# Nanobody mutations at the interface with a polyketide cyclase family protein

The target was a polyketide cyclase / dehydrase and lipid transport protein from Actinomycetes.

Target sequence: MRLLFEVTGVVHAPLEDVRARMFADVGESGSHRLVDRDQGVIAYWGDWWYRGEDSLHPHPEGALVRHRVYNIARQGNWAPYLANKLFLGYRARLEASMRERVRQLEG

Starting nanobody, numbered sequentially along its chain: QVQLQESGGGLVQAGGSLRLSCAASGRTSSIDAIGWFRQAPGKEREFVATVAVSSGAIVYADFVKGRFTLSRDNAKNMVYLQMNSLKPEDTAVYYCGAMVLRNTRGIIRPKMYWGQGTQVTVSS

All structures and binding effects described here were computed, and none was measured.

## CDR2 and CDR3 around target Trp48 and Tyr50

Round 1 combined T50V in CDR2 with K111I in CDR3. Binder Thr50 had grazed target Trp48, while Lys111 had no lasting contact. The pair was predicted to bind better and became the current lead. Val50 rested against Trp48, plausibly because a methyl suits the indole ring better than a hydroxyl. Ile111 also lacked a lasting contact, and its share was unknown.

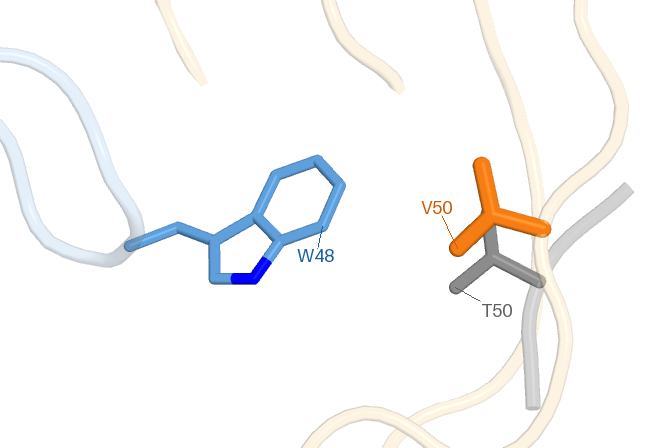
T50V beside target Trp48, with the old side chain gray, the new one orange and target residues blue. Dashes in these pictures mark polar contacts in a single prediction; the text follows the consensus of the predictions, so the two can differ.

Round 2 applied V50T, M99N and R109Y. Binder Val50 had contacted target Trp48, Met99 had met target Trp49 and Leu86, and Arg109 had lain along target Tyr44 and Tyr50. Predicted binding was much worse, and the current lead stayed. No reliable binding geometry emerged, leaving the cause open.

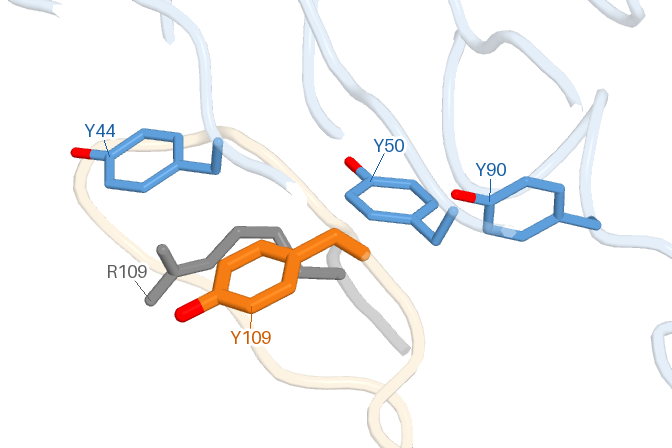
R109Y with target Tyr44, Tyr50 and Tyr90.

Round 3 introduced D32P and A33I in CDR1, with P110F in CDR3. Binder Asp32 had no stable partner, Ala33 brushed target Leu86, and Pro110 sat against target Trp49 and Tyr50. The modelled interface improved, making this the current lead. Pro32 lightly touched Leu86, Ile33 reached target Trp48 and Leu86, and Phe110 added target Leu86 and Tyr90 to proline's contacts. The larger nonpolar side chains probably covered this aromatic patch more fully.

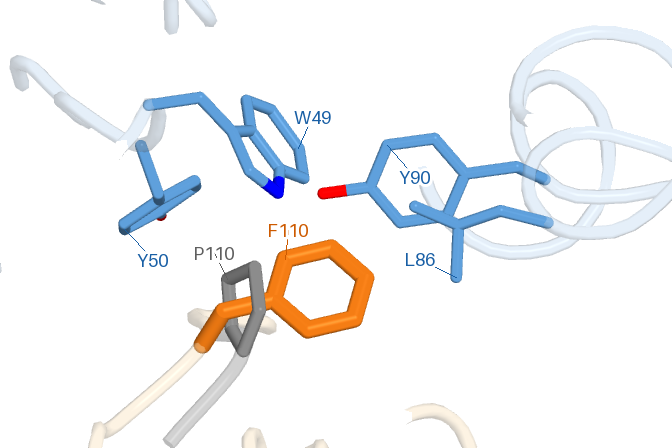
P110F with target Trp49, Tyr50, Leu86 and Tyr90.

## CDR3 along the target's strands and helices

Round 4 paired G106I with R109Y. Binder Gly106 had a backbone hydrogen bond to target Ser97, and Arg109 lay on target Tyr44 and Tyr50. The variant was markedly inferior by the score and was dropped. Tyr109 kept both tyrosines, while Ile106 met target Val26, Ile42 and Arg101, its backbone bonding to Arg101 instead. Binder Ile107 and Ile108 lost contacts with target Arg101 and Arg93, respectively, suggesting an unfavorable loop shift.

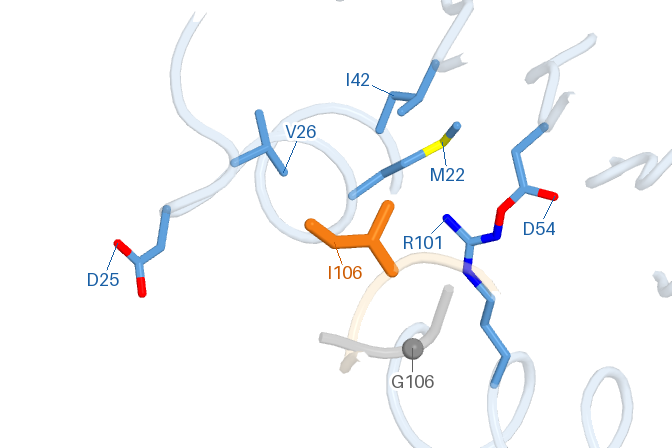
G106I near target Val26, Ile42 and Arg101, with the old binder laid onto the new pose.

Round 5 tested G106D and F110Y. Binder Gly106 bonded to target Ser97, while Phe110 contacted target Trp49, Tyr50, Leu86 and Tyr90. Predicted binding was essentially unchanged, so the current lead remained. Asp106 kept the backbone bond and reached target Arg101 and Gln104, and Tyr110 exchanged Leu86 for target Phe87. Binder Arg105 traded a salt bridge to target Asp25 for hydrogen bonds to the target backbone. Gains and losses may have cancelled.

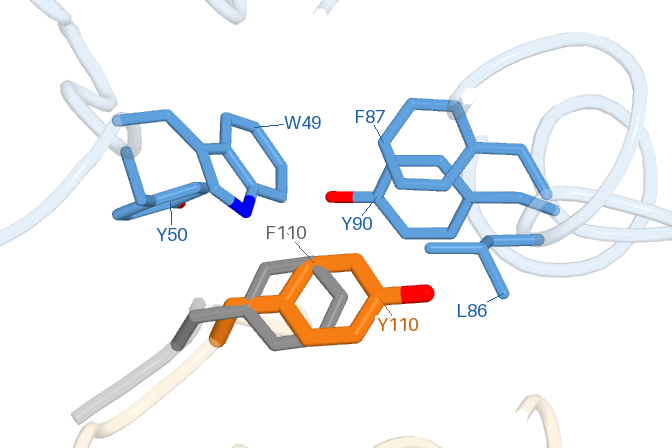
F110Y among target Trp49, Tyr50, Leu86, Phe87 and Tyr90.

## The aromatic patch and the flanking CDR3 residues

Round 6 combined A57I, F110Y and M112I. Binder Ala57 had skimmed target Lys85, Phe110 occupied the aromatic patch, and Met112 lightly touched target Ser31, Asp47 and Trp48. The set was expected to hurt binding severely and was discarded. The complex could not be modelled with confidence. F110Y had appeared tolerated in round 5, casting suspicion on the branched isoleucines.

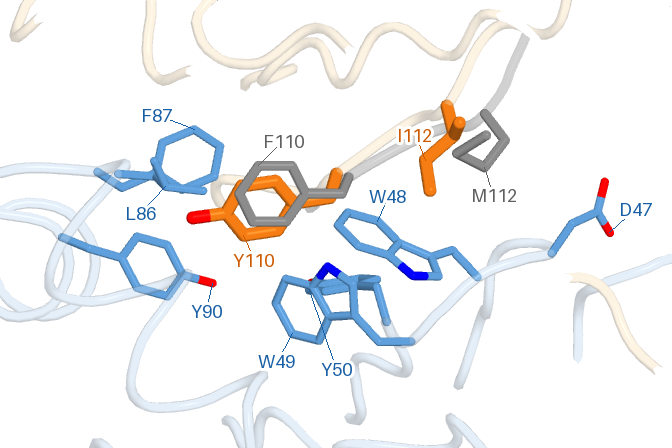
F110Y and M112I near target Asp47, Trp48, Trp49, Tyr50 and Tyr90.

Round 7 made I33G, R109Y and F110P. Binder Ile33 had covered target Trp48 and Leu86, Arg109 the two strand tyrosines, and Phe110 the aromatic patch. The mutations were predicted to impair binding and were not kept. Gly33 only brushed Leu86, Tyr109 lost target Tyr44, and Pro110 lost target Leu86 and Tyr90 while gaining Phe87. Thinner nonpolar packing was a likely cause.

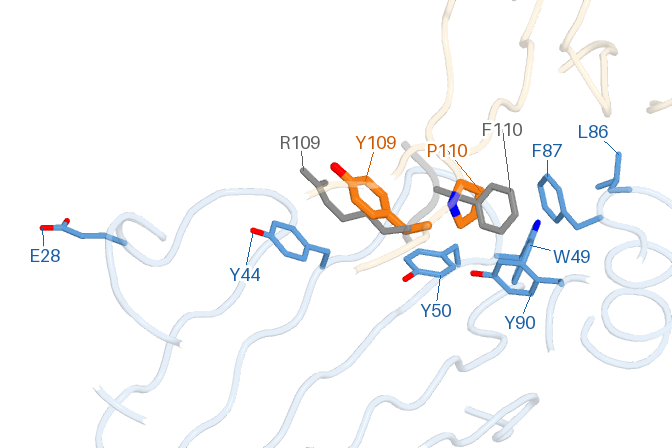
F110P and R109Y near target Tyr44, Trp49, Tyr50, Phe87 and Tyr90.

Round 8 joined V50D with I107L, at binder positions contacting target Trp48 and Arg101, respectively. The modelled interface deteriorated sharply, and the current lead held. No dependable pose was found. Burying a carboxylate against Trp48 could be costly, although Leu107 may also have contributed.

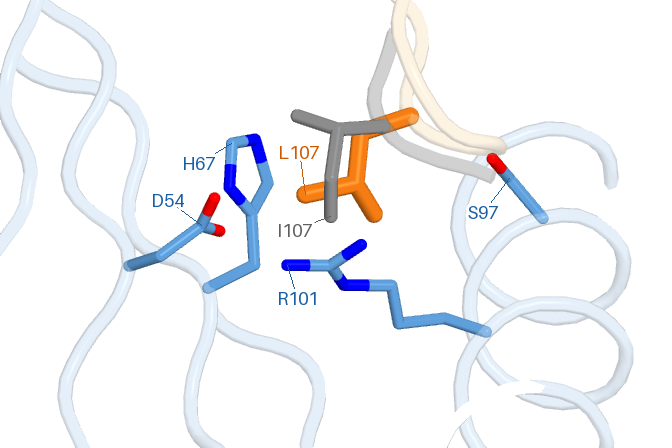
I107L with target Asp54, His67, Ser97 and Arg101.

Round 9 applied V50T alone, replacing the binder valine against target Trp48. The score was about level, and Val50 was retained. Thr50 only grazed target Trp48 and Leu82. In this background, a similarly shaped, uncharged residue apparently sufficed, so valine's role in round 1 remained uncertain.

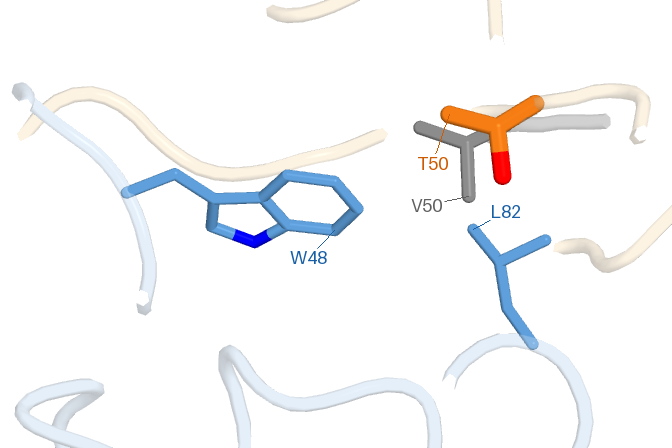
V50T with target Trp48 and Leu82.

## The CDR3 tip and the helix bearing target Arg101

Round 10 tested L101I and I107M. Binder Leu101 had faint contacts with target Tyr90 and Arg93, and Ile107 rested on target Arg101. Expected binding hardly changed, and neither mutation was adopted. Ile101 grazed only Arg93, whereas Met107 extended to target His67, Ser97 and Met98. Loss of the salt bridge between binder Arg105 and target Asp25 may have offset that packing.

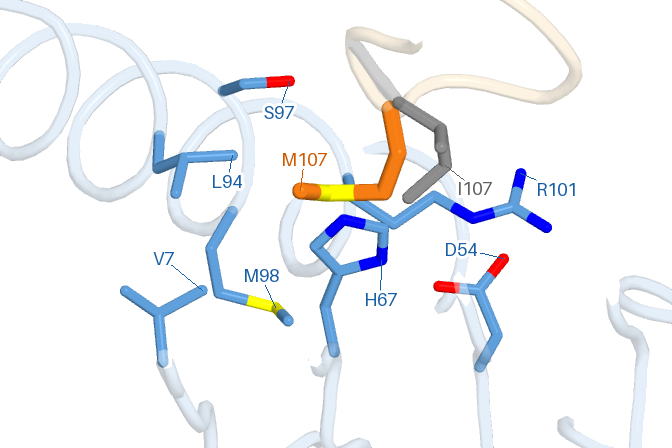
I107M near target His67, Ser97, Met98 and Arg101.

Round 11 combined M99N and G106R. Binder Met99 had lain against target Trp48 and Trp49, and Gly106 bonded through its backbone to target Ser97. This design was predicted to bind much better and became the current lead. Asn99 hydrogen-bonded to Trp49. Arg106 formed a salt bridge with target Asp25 and a hydrogen bond with target Tyr44, despite approaching the positive target Arg101. Binder Ile107 gained target His67 and Met98, and the backbone of Ile108 now bonded to Ser97. New polar bonds and a better-seated loop probably helped, although neither mutation was isolated.

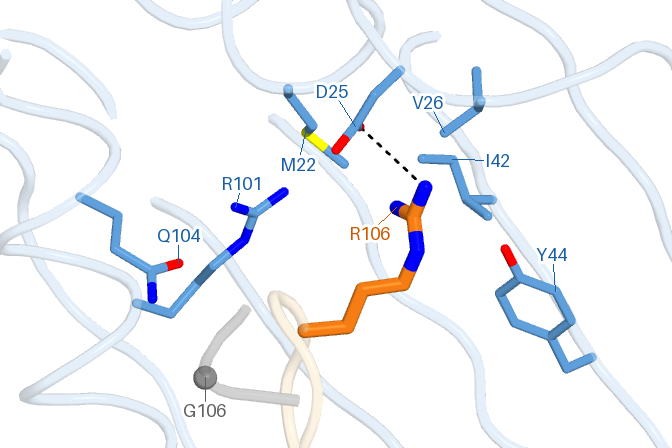
G106R near target Asp25, Tyr44, Arg101 and Gln104.

Round 12 introduced R109F and M112R. Binder Arg109 had contacted target Tyr44 and Tyr50, and Met112 target Trp48. The variant proved greatly inferior by the score and was set aside. Its placement on the target was uncertain, so contacts offered no explanation.

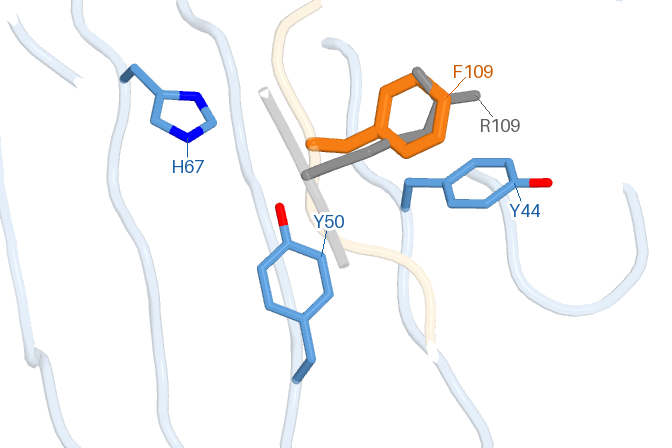
R109F with target Tyr44, Tyr50 and His67.

Round 13 made only R105D, where binder Arg105 had a backbone hydrogen bond to target Arg101. The mutation was predicted to improve binding and entered the current lead. Asp105 kept that bond, contacted target Val26 and Ile42, and formed a salt bridge with target Arg33. Binder Arg106 gained a hydrogen bond to target Gln104, and its charge no longer crowded Arg101. A negative charge likely suited this arginine-flanked site.

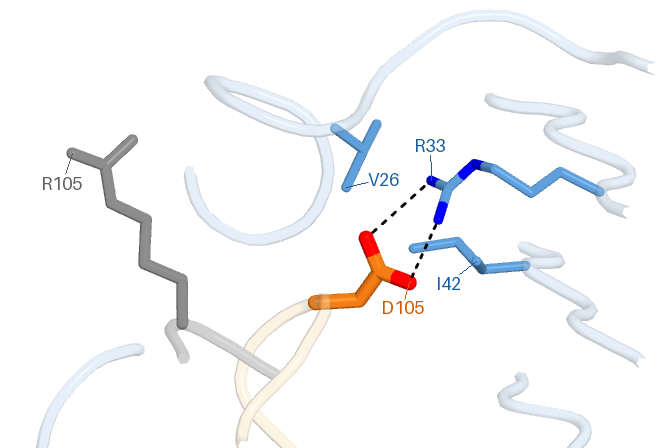
R105D with target Val26, Arg33 and Ile42, the old binder laid onto the new pose.

## CDR3 anchors on the helix and strands

Round 14 applied R106L, I108F and R109S. Binder Arg106 had engaged target Arg101 and Gln104, and Ile108 lay along target Tyr90, Arg93, Leu94 and Ser97. Binder Arg109 touched both strand tyrosines and now paired with target Asp54. Predicted binding became much worse, and the current lead stood. Leu106 moved to the strands around target Ile42 and Tyr44. Phe108 packed only against Arg93, with backbone bonds to target Tyr50 and Tyr90, and Ser109 retained only Tyr50. Losing both helix packing and the salt bridge probably mattered.

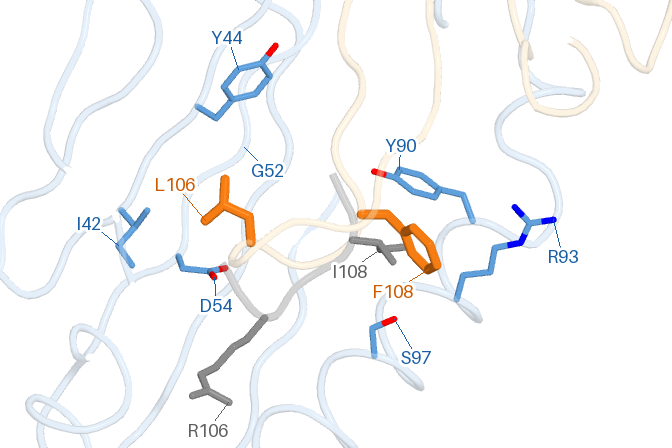
I108F and R106L near target Ile42, Tyr44, Asp54, Tyr90, Arg93 and Ser97.

Round 15 paired D105A with I108S. Binder Asp105 had bridged to target Arg33, and Ile108 lay along the helix. The modelled interface deteriorated greatly, so both were rejected. Ala105 merely brushed target Arg101, Ser108 made only a backbone bond to target Tyr90, and binder Arg109 lost its salt bridge. The smaller side chains apparently could not anchor the loop.

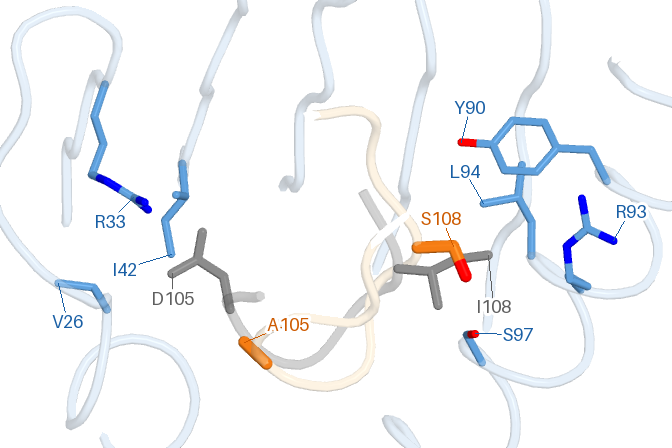
I108S and D105A near target Arg33, Tyr90, Arg93, Leu94 and Ser97.

Round 16 combined V50I and R109N. Binder Val50 had contacted target Trp48 and Trp78, and Arg109 target Tyr44, Tyr50 and Asp54. The pair was expected to hurt binding substantially and was not retained. Ile50 exchanged Trp78 for target Leu82, while Asn109 kept only Tyr50 and other CDR3 contacts with the helix loosened. Asparagine plausibly lacked the reach and charge to pair with Asp54.

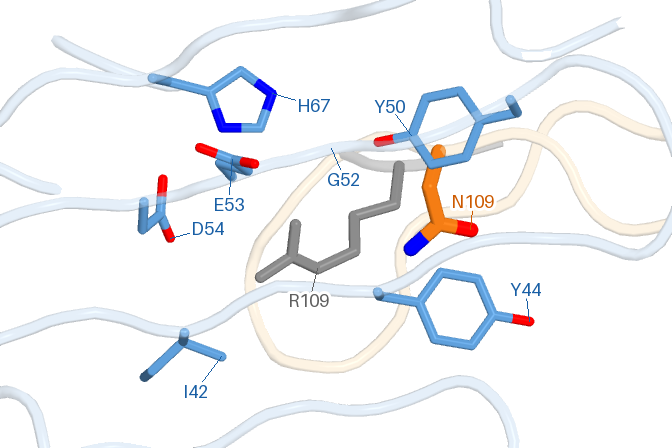
R109N near target Tyr44, Tyr50 and Asp54.

## The resulting complex

The best design came from round 13 and carried D32P, A33I, T50V, M99N, R105D, G106R, P110F and K111I. Its interface was modelled confidently, and it was predicted to bind much better than the start.

Final sequence: QVQLQESGGGLVQAGGSLRLSCAASGRTSSIPIIGWFRQAPGKEREFVAVVAVSSGAIVYADFVKGRFTLSRDNAKNMVYLQMNSLKPEDTAVYYCGANVLRNTDRIIRFIMYWGQGTQVTVSS

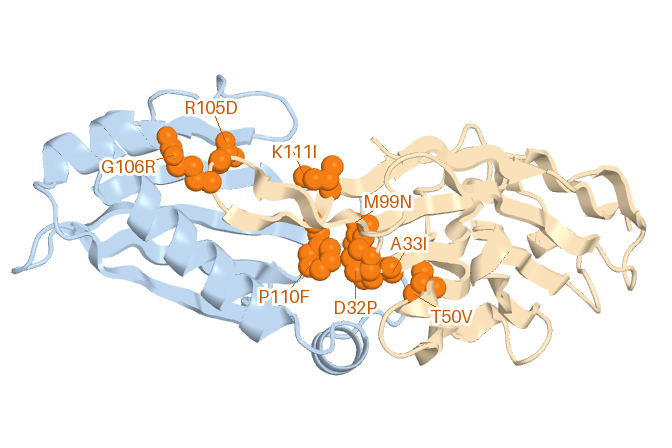
The whole final complex, with the target pale blue, the binder pale orange and side chains differing from the start as orange spheres.

## What the predictions favored

The predictions favored nonpolar cover for target Trp48, supplied by binder Ile33, Phe37, Phe47, Val50 and Met112. They also favored an aromatic residue at binder position 110, against target Trp49, Tyr50 and Tyr90, and aliphatic residues at 107 and 108 along the helix bearing target Leu94 and Met98.

The preferred polar partners were binder Asp105 for target Arg33, Asn99 for target Trp49, Arg106 for target Gln104, and Arg109 for target Asp54 and the strand tyrosines. Of these, only Asp105 was tested alone.

Every variant replacing binder Arg109 was predicted to bind worse, though each also carried other mutations. With the same caveat, the predictions argued against aspartate at binder position 50, serine or phenylalanine at 108, isoleucine or arginine at 112, isoleucine or leucine at 106, and shrinking positions 33, 105 or 110.